The starting design was a 64-residue minibinder that laid its second and third helices against the FZ domain of Frizzled-2 from Caenorhabditis elegans.

Target sequence: GKRQKCEQITIPLCKGIGYNMTSFPNSYGHEKQEEAGLEVHQFYPLVEVGCFQHLKFFLCTMYTPICQENYDKPILPCMELCVEARSKCSPIMAKYGFRWPETLSCEALPKMSDQMSTGNICAAP

Starting binder: DERKKRVLKRVEKAASEKLSSEEKRKIFMSIFDRFYDEYSSDFSEEELIEYGKLMLNMFIKMMQ

Backbone model:
Amino acid sequence: GKRQKCEQITIPLCKGIGYNMTSFPNSYGHEKQEEAGLEVHQFYPLVEVGCFQHLKFFLCTMYTPICQENYDKPILPCMELCVEARSKCSPIMAKYGFRWPETLSCEALPKMSDQMSTGNICAAP
Amino acid sequence: DERKKRVLKRVEKAASEKLSSEEKRKIFMSIFDRFYDEYSSDFSEEELIEYGKLMLNMFIKMMQ
């Protein structure tokens, strides 16, 4: 039978960031990359500010999680990466009246420190 | 170049409707100009305009 598990990233923001394959639906319930692209590209102004050098990688692993054919679930960013992104970007966001968005909440993400005990792999740059 | 002029004109119109400050409009249009140069080959004219409007909404929240 055909395998349709991983697909190539087509979202321009997420090309050339260190991985090429993703899977859908994502954790936001987007069924297609096109839907994810509409949401993730809204963050281009924050990426342009340059508050965190790996912000693009973090955003992309949230919206287009890493897909590896030899692993049975999408690979999300590690909680530690999310916390660093929030820590480095929240001050400038707060300056302009933004709170760290609920859609980028760190609490549900796998911890890098727990990978060995849980077997759950997460992405770090 | 004519495609870029049309897209920028449409996005600038949207910016003028939502941003009263000329300084903020110029800053936003500079950001969108860079977005266009980086991604214009990846999107249709209408998609670029749609992204411009979405980026404008985020910019307003960031720059208020």
């Amino acid at each position: 039978g055909k395998r349709q598990k991983c697909e190539q990233i087509t979202i321009p923001l997420c090309k050339g960031i260190g991985y090429n394959m993703t899977s859908f639906p994502n954790s936001y319930g987007h069924e297609k990359q096109e839907e994810a692209g509409l949401e993730v590209h809204q963050f281009y102004p924050l990426v342009e500010v340059g508050c965190f050098q790996h912000l693009k990688f973090f955003l992309c692993t949230m919206y287009t999680p890493i897909c590896q054919e030899n692993y049975d679930k999408p690979i999300l960013p590690c909680m530690e990466l999310c916390v660093e992104a929030r820590s480095k970007c929240s001050p400038i966001m707060a300056k302009y009246g933004f709170r760290w968005p609920e859609t980028l909440s760190c609490e549900a993400l796998p911890k890098m420190s727990d990978q060995m005990s849980t077997g759950n792999i997460c992405a770090a740059p | 170049d004519e495609r870029k002029k049309r897209v920028l004109k449409r996005v600038e119109k949207a910016a003028s409707e939502k941003l009263s400050s000329e300084e903020k409009r110029k800053i936003f249009m500079s950001i969108f100009d860079r977005f266009y140069d980086e991604y214009s080959s990846d999107f249709s004219e209408e998609e670029l305009i749609e992204y411009g409007k979405l980026m404008l909404n985020m910019f307003i929240k960031m720059m208020q």

All structures and binding outcomes here are predictions, with no experimental measurements behind them.

On binder helix 2, Ile31, Phe35 and Tyr39 gathered around target Tyr44, and Arg34 formed a salt bridge with target Glu48. Binder Tyr39, Asp42 and Phe43 covered target Pro12. Helix 3 ran along the target's helical surface from Gly37 to Pro45 and ended by target Tyr96 and Phe98. Each trial mutated the binder and was compared with the reference, the best design up to that point.

## Trial 1: Glu50Leu and Tyr51Leu

With Glu50Leu and Tyr51Leu in helix 3, predicted affinity increased, and the pair became the reference. Position 50 only grazed target Leu38 before and after. Tyr51 had lain against target Gly37, Leu38 and His41, whereas the smaller leucine kept only Leu38. These contacts do not explain the gain, and neither mutation was tested alone.

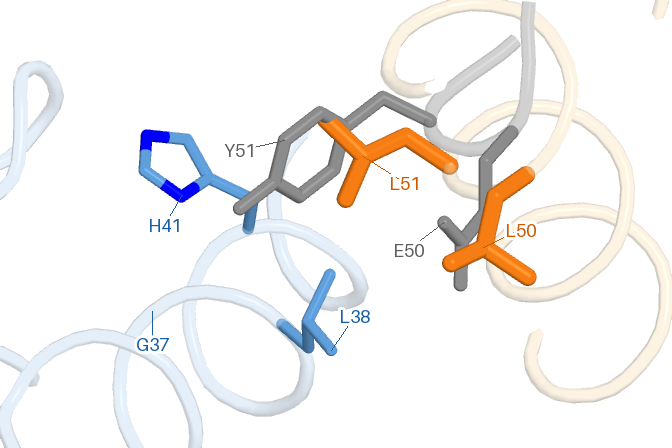
Tyr51Leu and Glu50Leu by target Gly37, Leu38 and His41, with old side chains gray, new ones orange and target residues blue. These views use one predicted model apiece and draw its polar contacts as dashes; the description keeps to bonds found in a majority of the models.

## Trial 2: Met58Asn and Met62Lys

Met58Asn with Met62Lys was predicted to be strongly deleterious. In the reference, Met58 rested on target Gln42 and Phe43, while Met62 met target Phe98 and shared a backbone hydrogen bond with Arg99. The mutant could not be placed reliably. Putting a short amide and a charge beside aromatic rings probably cost hydrophobic packing.

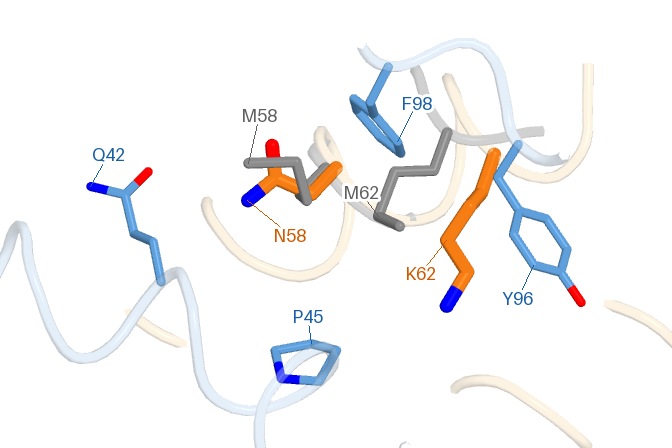
Met62Lys and Met58Asn near target Gln42, Pro45, Tyr96 and Phe98, with the old binder overlaid on the new pose.

## Trial 3: Gln64Ala

Gln64Ala, at the C-terminus, was predicted to be neutral and was not kept. Both residues merely brushed target Gly97 and Arg99, so there was apparently little to lose.

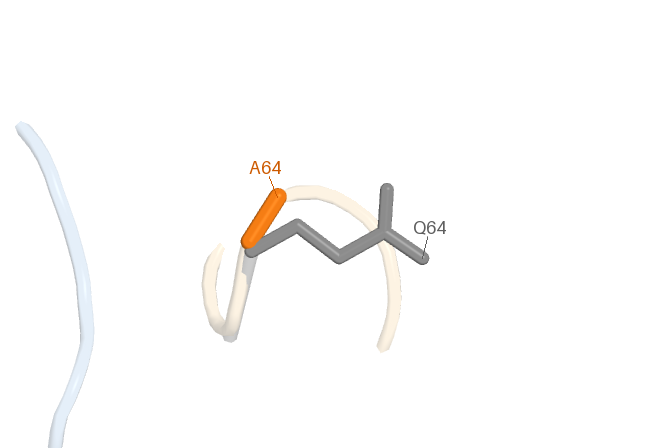
Gln64Ala, with no target residue near enough to draw.

## Trial 4: Glu38Lys

Glu38Lys in helix 2 made the design less likely to bind, by the model. The glutamate had hydrogen-bonded to target Tyr44 while sitting near the like charge of target Glu48. Lysine made a salt bridge with Glu48, but the hydrogen bond went, as did packing of binder Ile31 on Tyr44 and binder Arg34 on Glu48. Those losses may have outweighed the better charge match.

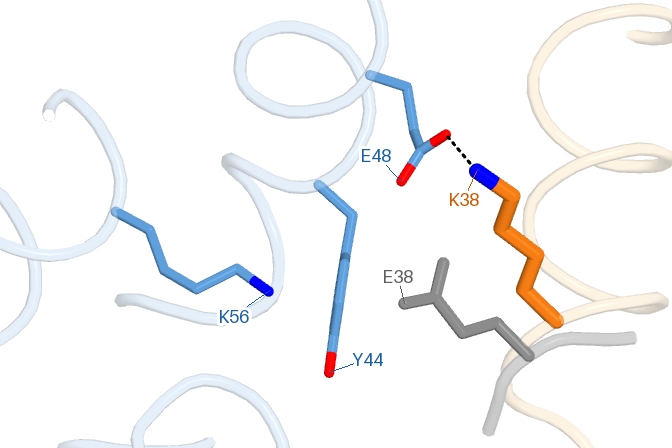
Glu38Lys beside target Tyr44, Glu48 and Lys56.

## Trial 5: Lys24Leu and Met63Leu

Lys24Leu with Met63Leu was far superior by the score, and both were carried forward. Position 24 in helix 2 had no lasting target contact either way, and position 63 stayed on target Phe98. The new contacts lay elsewhere: binder Phe59 reached target Pro45, binder Met62 reached target Pro101, and binder Gln64 formed a backbone hydrogen bond with target Gly97. The end of helix 3 seems to have seated better, though either mutation could be responsible.

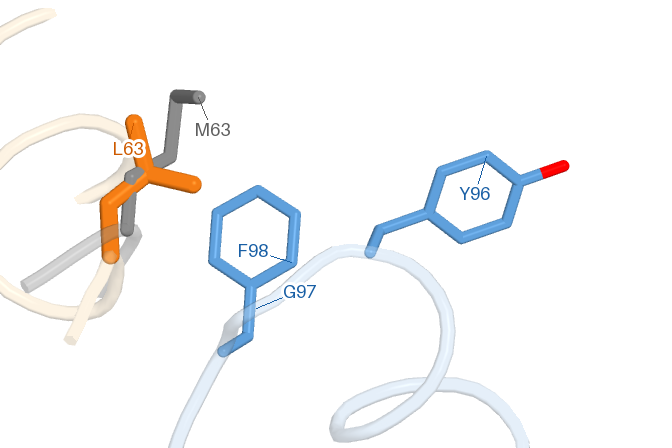
Met63Leu beside target Tyr96, Gly97 and Phe98.

## Trial 6: Arg34Lys and Leu54Ala

After Arg34Lys and Leu54Ala, predicted affinity decreased. Lysine preserved the salt bridge with target Glu48, but alanine in helix 3 kept only target Gln42 and lost Leu38. The contacts gained in trial 5 also disappeared, which points to poorer packing along that helix.

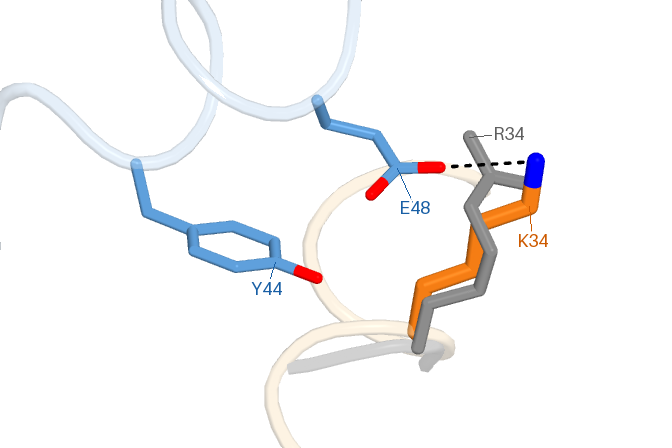
Arg34Lys near target Tyr44 and Glu48.

## Trial 7: Arg34His and Gln64Glu

Arg34His with Gln64Glu left predicted affinity about the same, so the reference stood. Histidine replaced the salt bridge to target Glu48 with a hydrogen bond, and position 64 traded a backbone hydrogen bond with target Gly97 for one with Arg99. The salt bridge may be replaceable, unless the two changes offset each other.

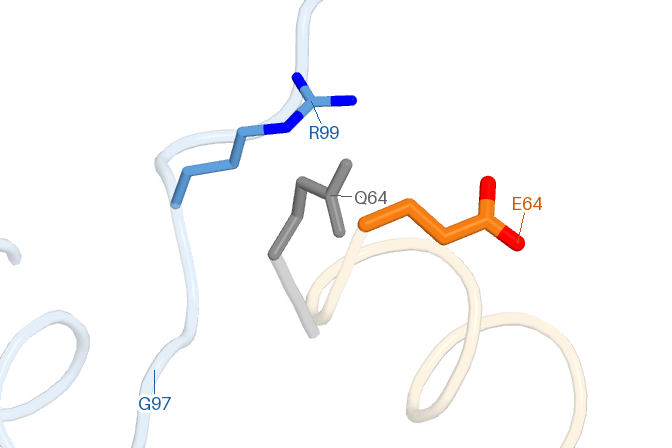
Gln64Glu near target Gly97 and Arg99.

## Trial 8: Glu23Lys and Leu63Lys

The combination of Glu23Lys and Leu63Lys was inferior by the score. Position 23 in helix 2 made no consistent target contact. Lys63 still lay on target Phe98, but binder Met55 lost target Gln42 and binder Phe59 lost target Pro45. A charged side chain plausibly suited this aromatic patch less than leucine did.

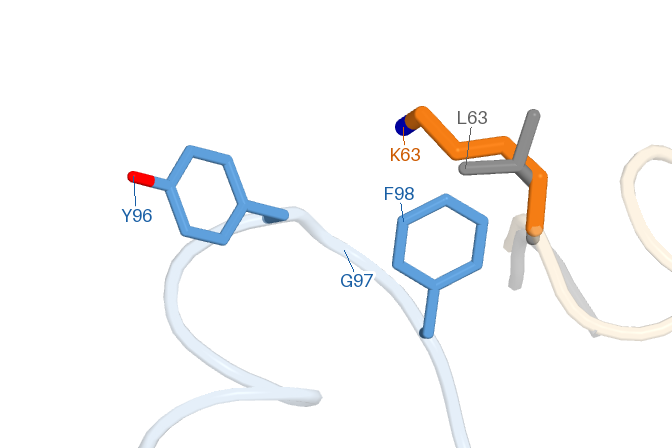
Leu63Lys beside target Tyr96, Gly97 and Phe98.

## Trial 9: Glu38Lys and Met55Leu

When Glu38Lys was paired with Met55Leu, predicted affinity fell sharply. Glu38 had bonded to target Tyr44, and Met55, midway along helix 3, had spanned target Gln42, Tyr44 and Pro45. No dependable binding mode emerged. Glu38Lys alone had cost less, albeit on an earlier reference, suggesting that branched leucine was a poor substitute for flexible methionine.

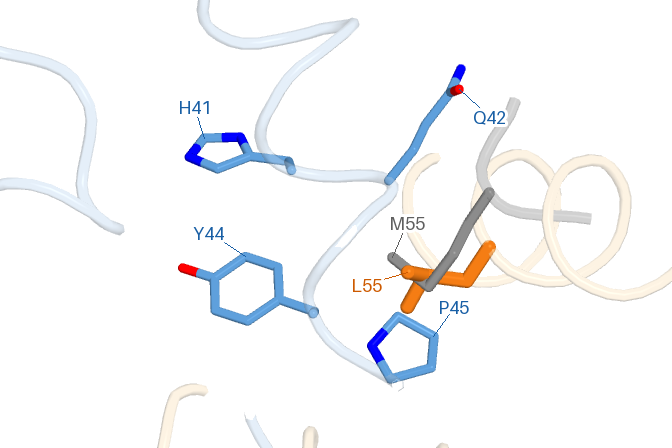
Met55Leu among target His41, Gln42, Tyr44 and Pro45.

## Trial 10: Met58Gln

Met58Gln was predicted to be beneficial and joined the reference. Glutamine kept the packing on target Gln42 and Phe43, binder Met62 also reached Phe43, and the backbone hydrogen bond of binder Gln64 moved from target Gly97 to Arg99. Glutamine has roughly methionine's reach with a polar tip, which may suit this partly polar spot.

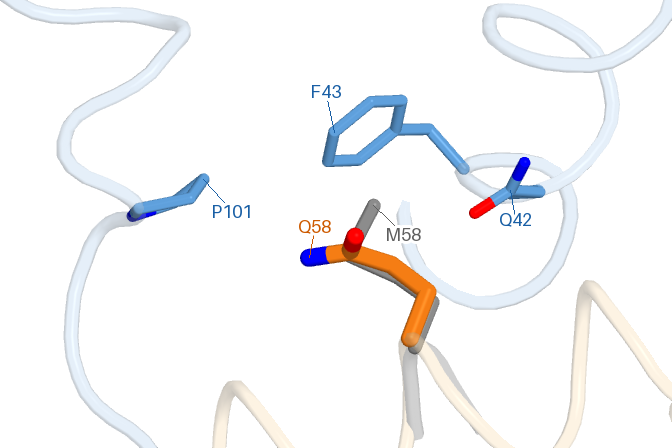
Met58Gln near target Gln42, Phe43 and Pro101.

## Trial 11: Met55Gln

The same exchange one turn earlier, Met55Gln, decreased predicted affinity. Glutamine gained a hydrogen bond to the backbone of target His41 and retained Gln42 and Pro45, but lost Tyr44. Binder Phe35 also came off target His41. The new bond apparently did not repay the lost nonpolar packing.

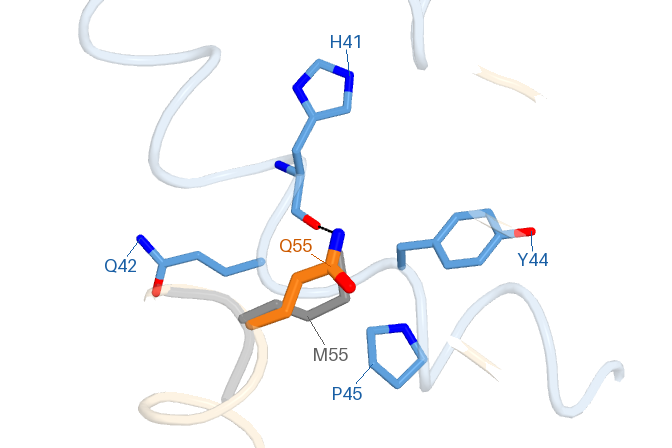
Met55Gln among target His41, Gln42, Tyr44 and Pro45.

## Trial 12: Ile27Phe and Asp42Ile

With Ile27Phe and Asp42Ile in helix 2, the design was less likely to bind, by the model. Ile27 had rested on target Tyr96, whereas phenylalanine only skimmed target Val49. Position 42 stayed on target Pro12, although binder Tyr39 lost target Leu13. The larger ring may not have fitted, but Asp42Ile could share the blame.

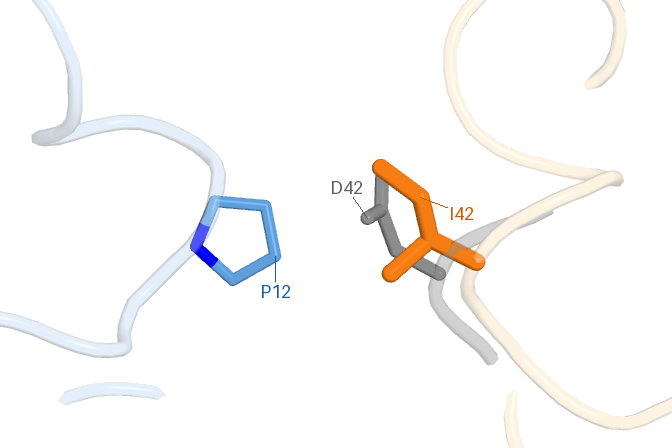
Asp42Ile beside target Pro12.

## Trial 13: Ile27Leu and Ile49Phe

Ile27Leu with Ile49Phe was roughly level by the score and was not adopted. Leucine preserved the contact with target Tyr96, as a similarly sized aliphatic residue might. Position 49 in helix 3 had no persistent target contact in either form.

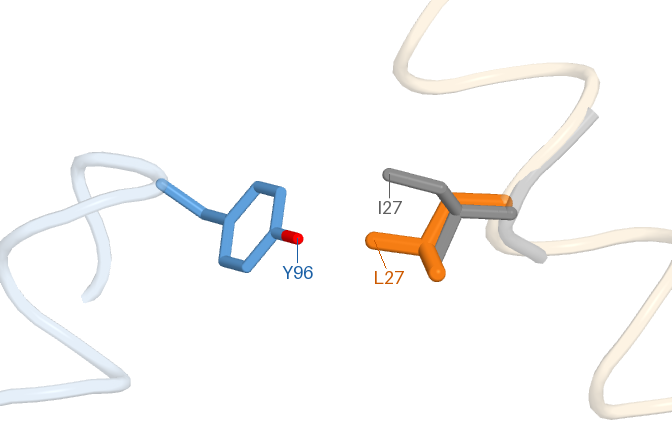
Ile27Leu beside target Tyr96.

## Trial 14: Asp42Leu and Leu51Trp

Asp42Leu and Leu51Trp together made binding much less likely, by the model. Asp42 had touched target Pro12, and Leu51 target Leu38, but the mutant's placement was too uncertain to read contacts from. Tryptophan may have been too bulky, though both trials that made position 42 hydrophobic also lost ground.

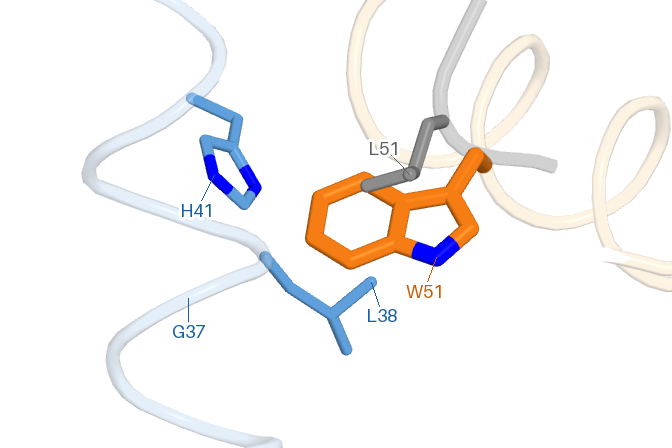
Leu51Trp near target Gly37, Leu38 and His41.

## Trial 15: Met62Trp and Leu63Asn

Met62Trp with Leu63Asn was far inferior by the score. Tryptophan spread over target Phe43, Pro45, Leu46 and Phe98, but gave up methionine's contact with target Pro101 and the backbone hydrogen bond with Arg99. Asparagine hardly reached target Tyr96 and Phe98, where leucine had packed on Phe98. The ring's broader contact seemingly could not make up for a loosened helix end.

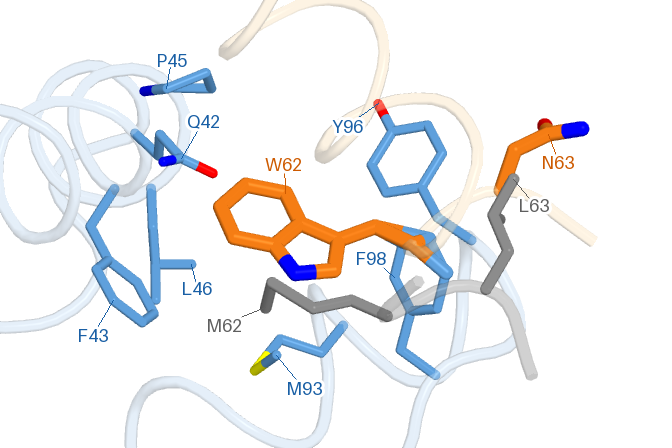
Met62Trp and Leu63Asn amid target Phe43, Pro45, Leu46, Tyr96 and Phe98.

## Trial 16: Phe35Val and Gln58Leu

Combining Phe35Val and Gln58Leu was predicted to be severely deleterious. Phe35 had leaned on target His41 and Tyr44, and Gln58 on target Gln42 and Phe43. No trustworthy complex was obtained. Valine probably could not fill the ring's space, but both binding helices changed at once, so the cause is unresolved.

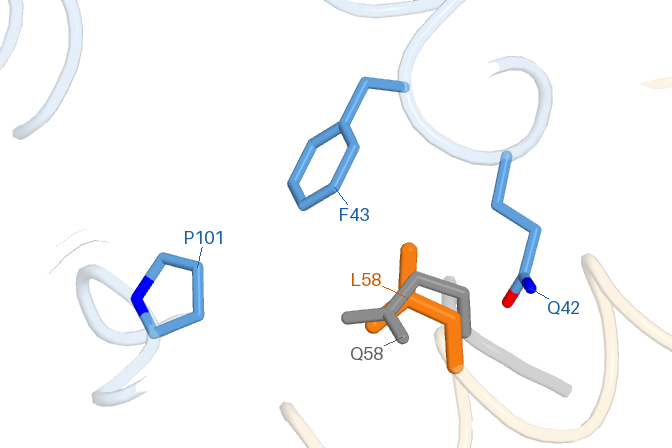
Gln58Leu near target Gln42, Phe43 and Pro101.

## Trial 17: Met55Ser

Met55Ser caused a large decrease in predicted affinity. Serine only brushed target His41 and Gln42, giving up the packing on Gln42, Tyr44 and Pro45. Binder Phe35, Leu54 and Phe59 lost contacts too. Alongside the glutamine and leucine variants, this suggests that position 55 needs length, flexibility and nonpolar character together.

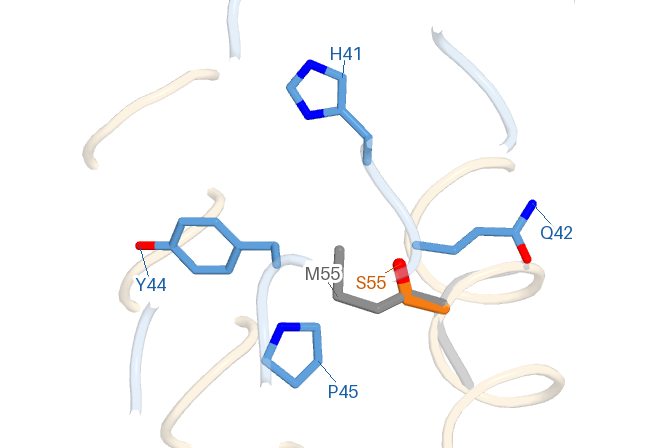
Met55Ser among target His41, Gln42, Tyr44 and Pro45.

## Trial 18: Gln58Val

With Gln58Val, the design was far less likely to bind, by the model. Glutamine had lain on target Gln42 and Phe43, while the valine mutant found no well-defined position. Valine is short and β-branched, and a weaker helix former. Asparagine and leucine, tried only in pairs, also branch nearer the backbone than glutamine, so a long, slender side chain probably matters here.

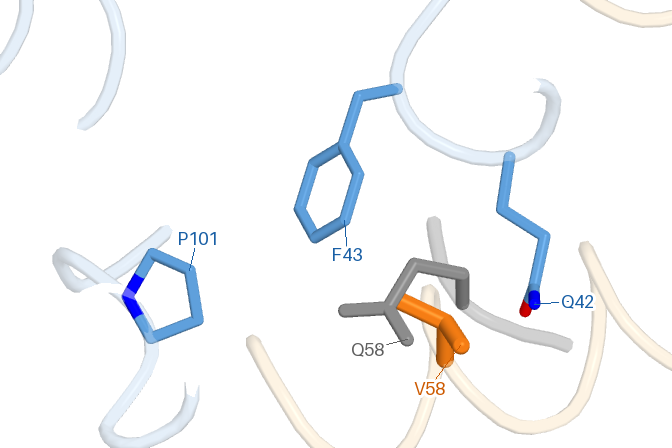
Gln58Val near target Gln42, Phe43 and Pro101.

## The final design and what the target wants

The best design came from trial 10. It carried Lys24Leu, Glu50Leu, Tyr51Leu, Met58Gln and Met63Leu, was far superior to the start by the score, and had a confidently predicted interface.

Final binder: DERKKRVLKRVEKAASEKLSSEELRKIFMSIFDRFYDEYSSDFSEEELILLGKLMLNQFIKMLQ

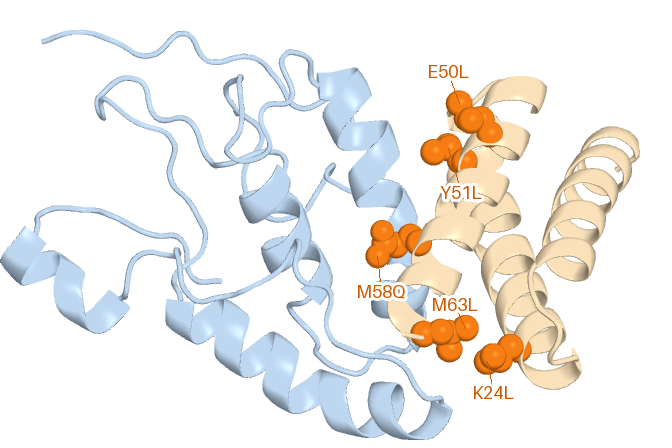
The final complex, with the target pale blue, the binder pale orange and side chains changed from the start as orange spheres.

The predictions favor a mostly hydrophobic two-helix face centered on target Tyr44 and Pro45. On binder helix 3, the clearest preferences are methionine at 55 and a long, slender residue at 58, where glutamine did best. Paired mutations give less direct support for leucines at 51 and 54 against target Leu38, methionine at 62 against target Phe43 and Pro101, and leucine at 63 against target Phe98. Binder Leu24 and Phe59 also met that ring in the final complex.

On helix 2, the favored design has an aliphatic residue at 27 for target Tyr96, Ile31, Phe35 and Tyr39 around target Tyr44, and Glu38 hydrogen-bonded to that tyrosine. Position 34 supplies a salt bridge or hydrogen bond to target Glu48, while binder Tyr39, Asp42 and the loop residue Phe43 cover target Pro12.

The predictions argue against small or polar residues at binder position 55, valine at 58, and lysine at 38 despite its salt bridge. More tentatively, they disfavor polar or charged residues at 62 and 63, hydrophobic ones at 42, and large aromatics at 27, 51 and 62.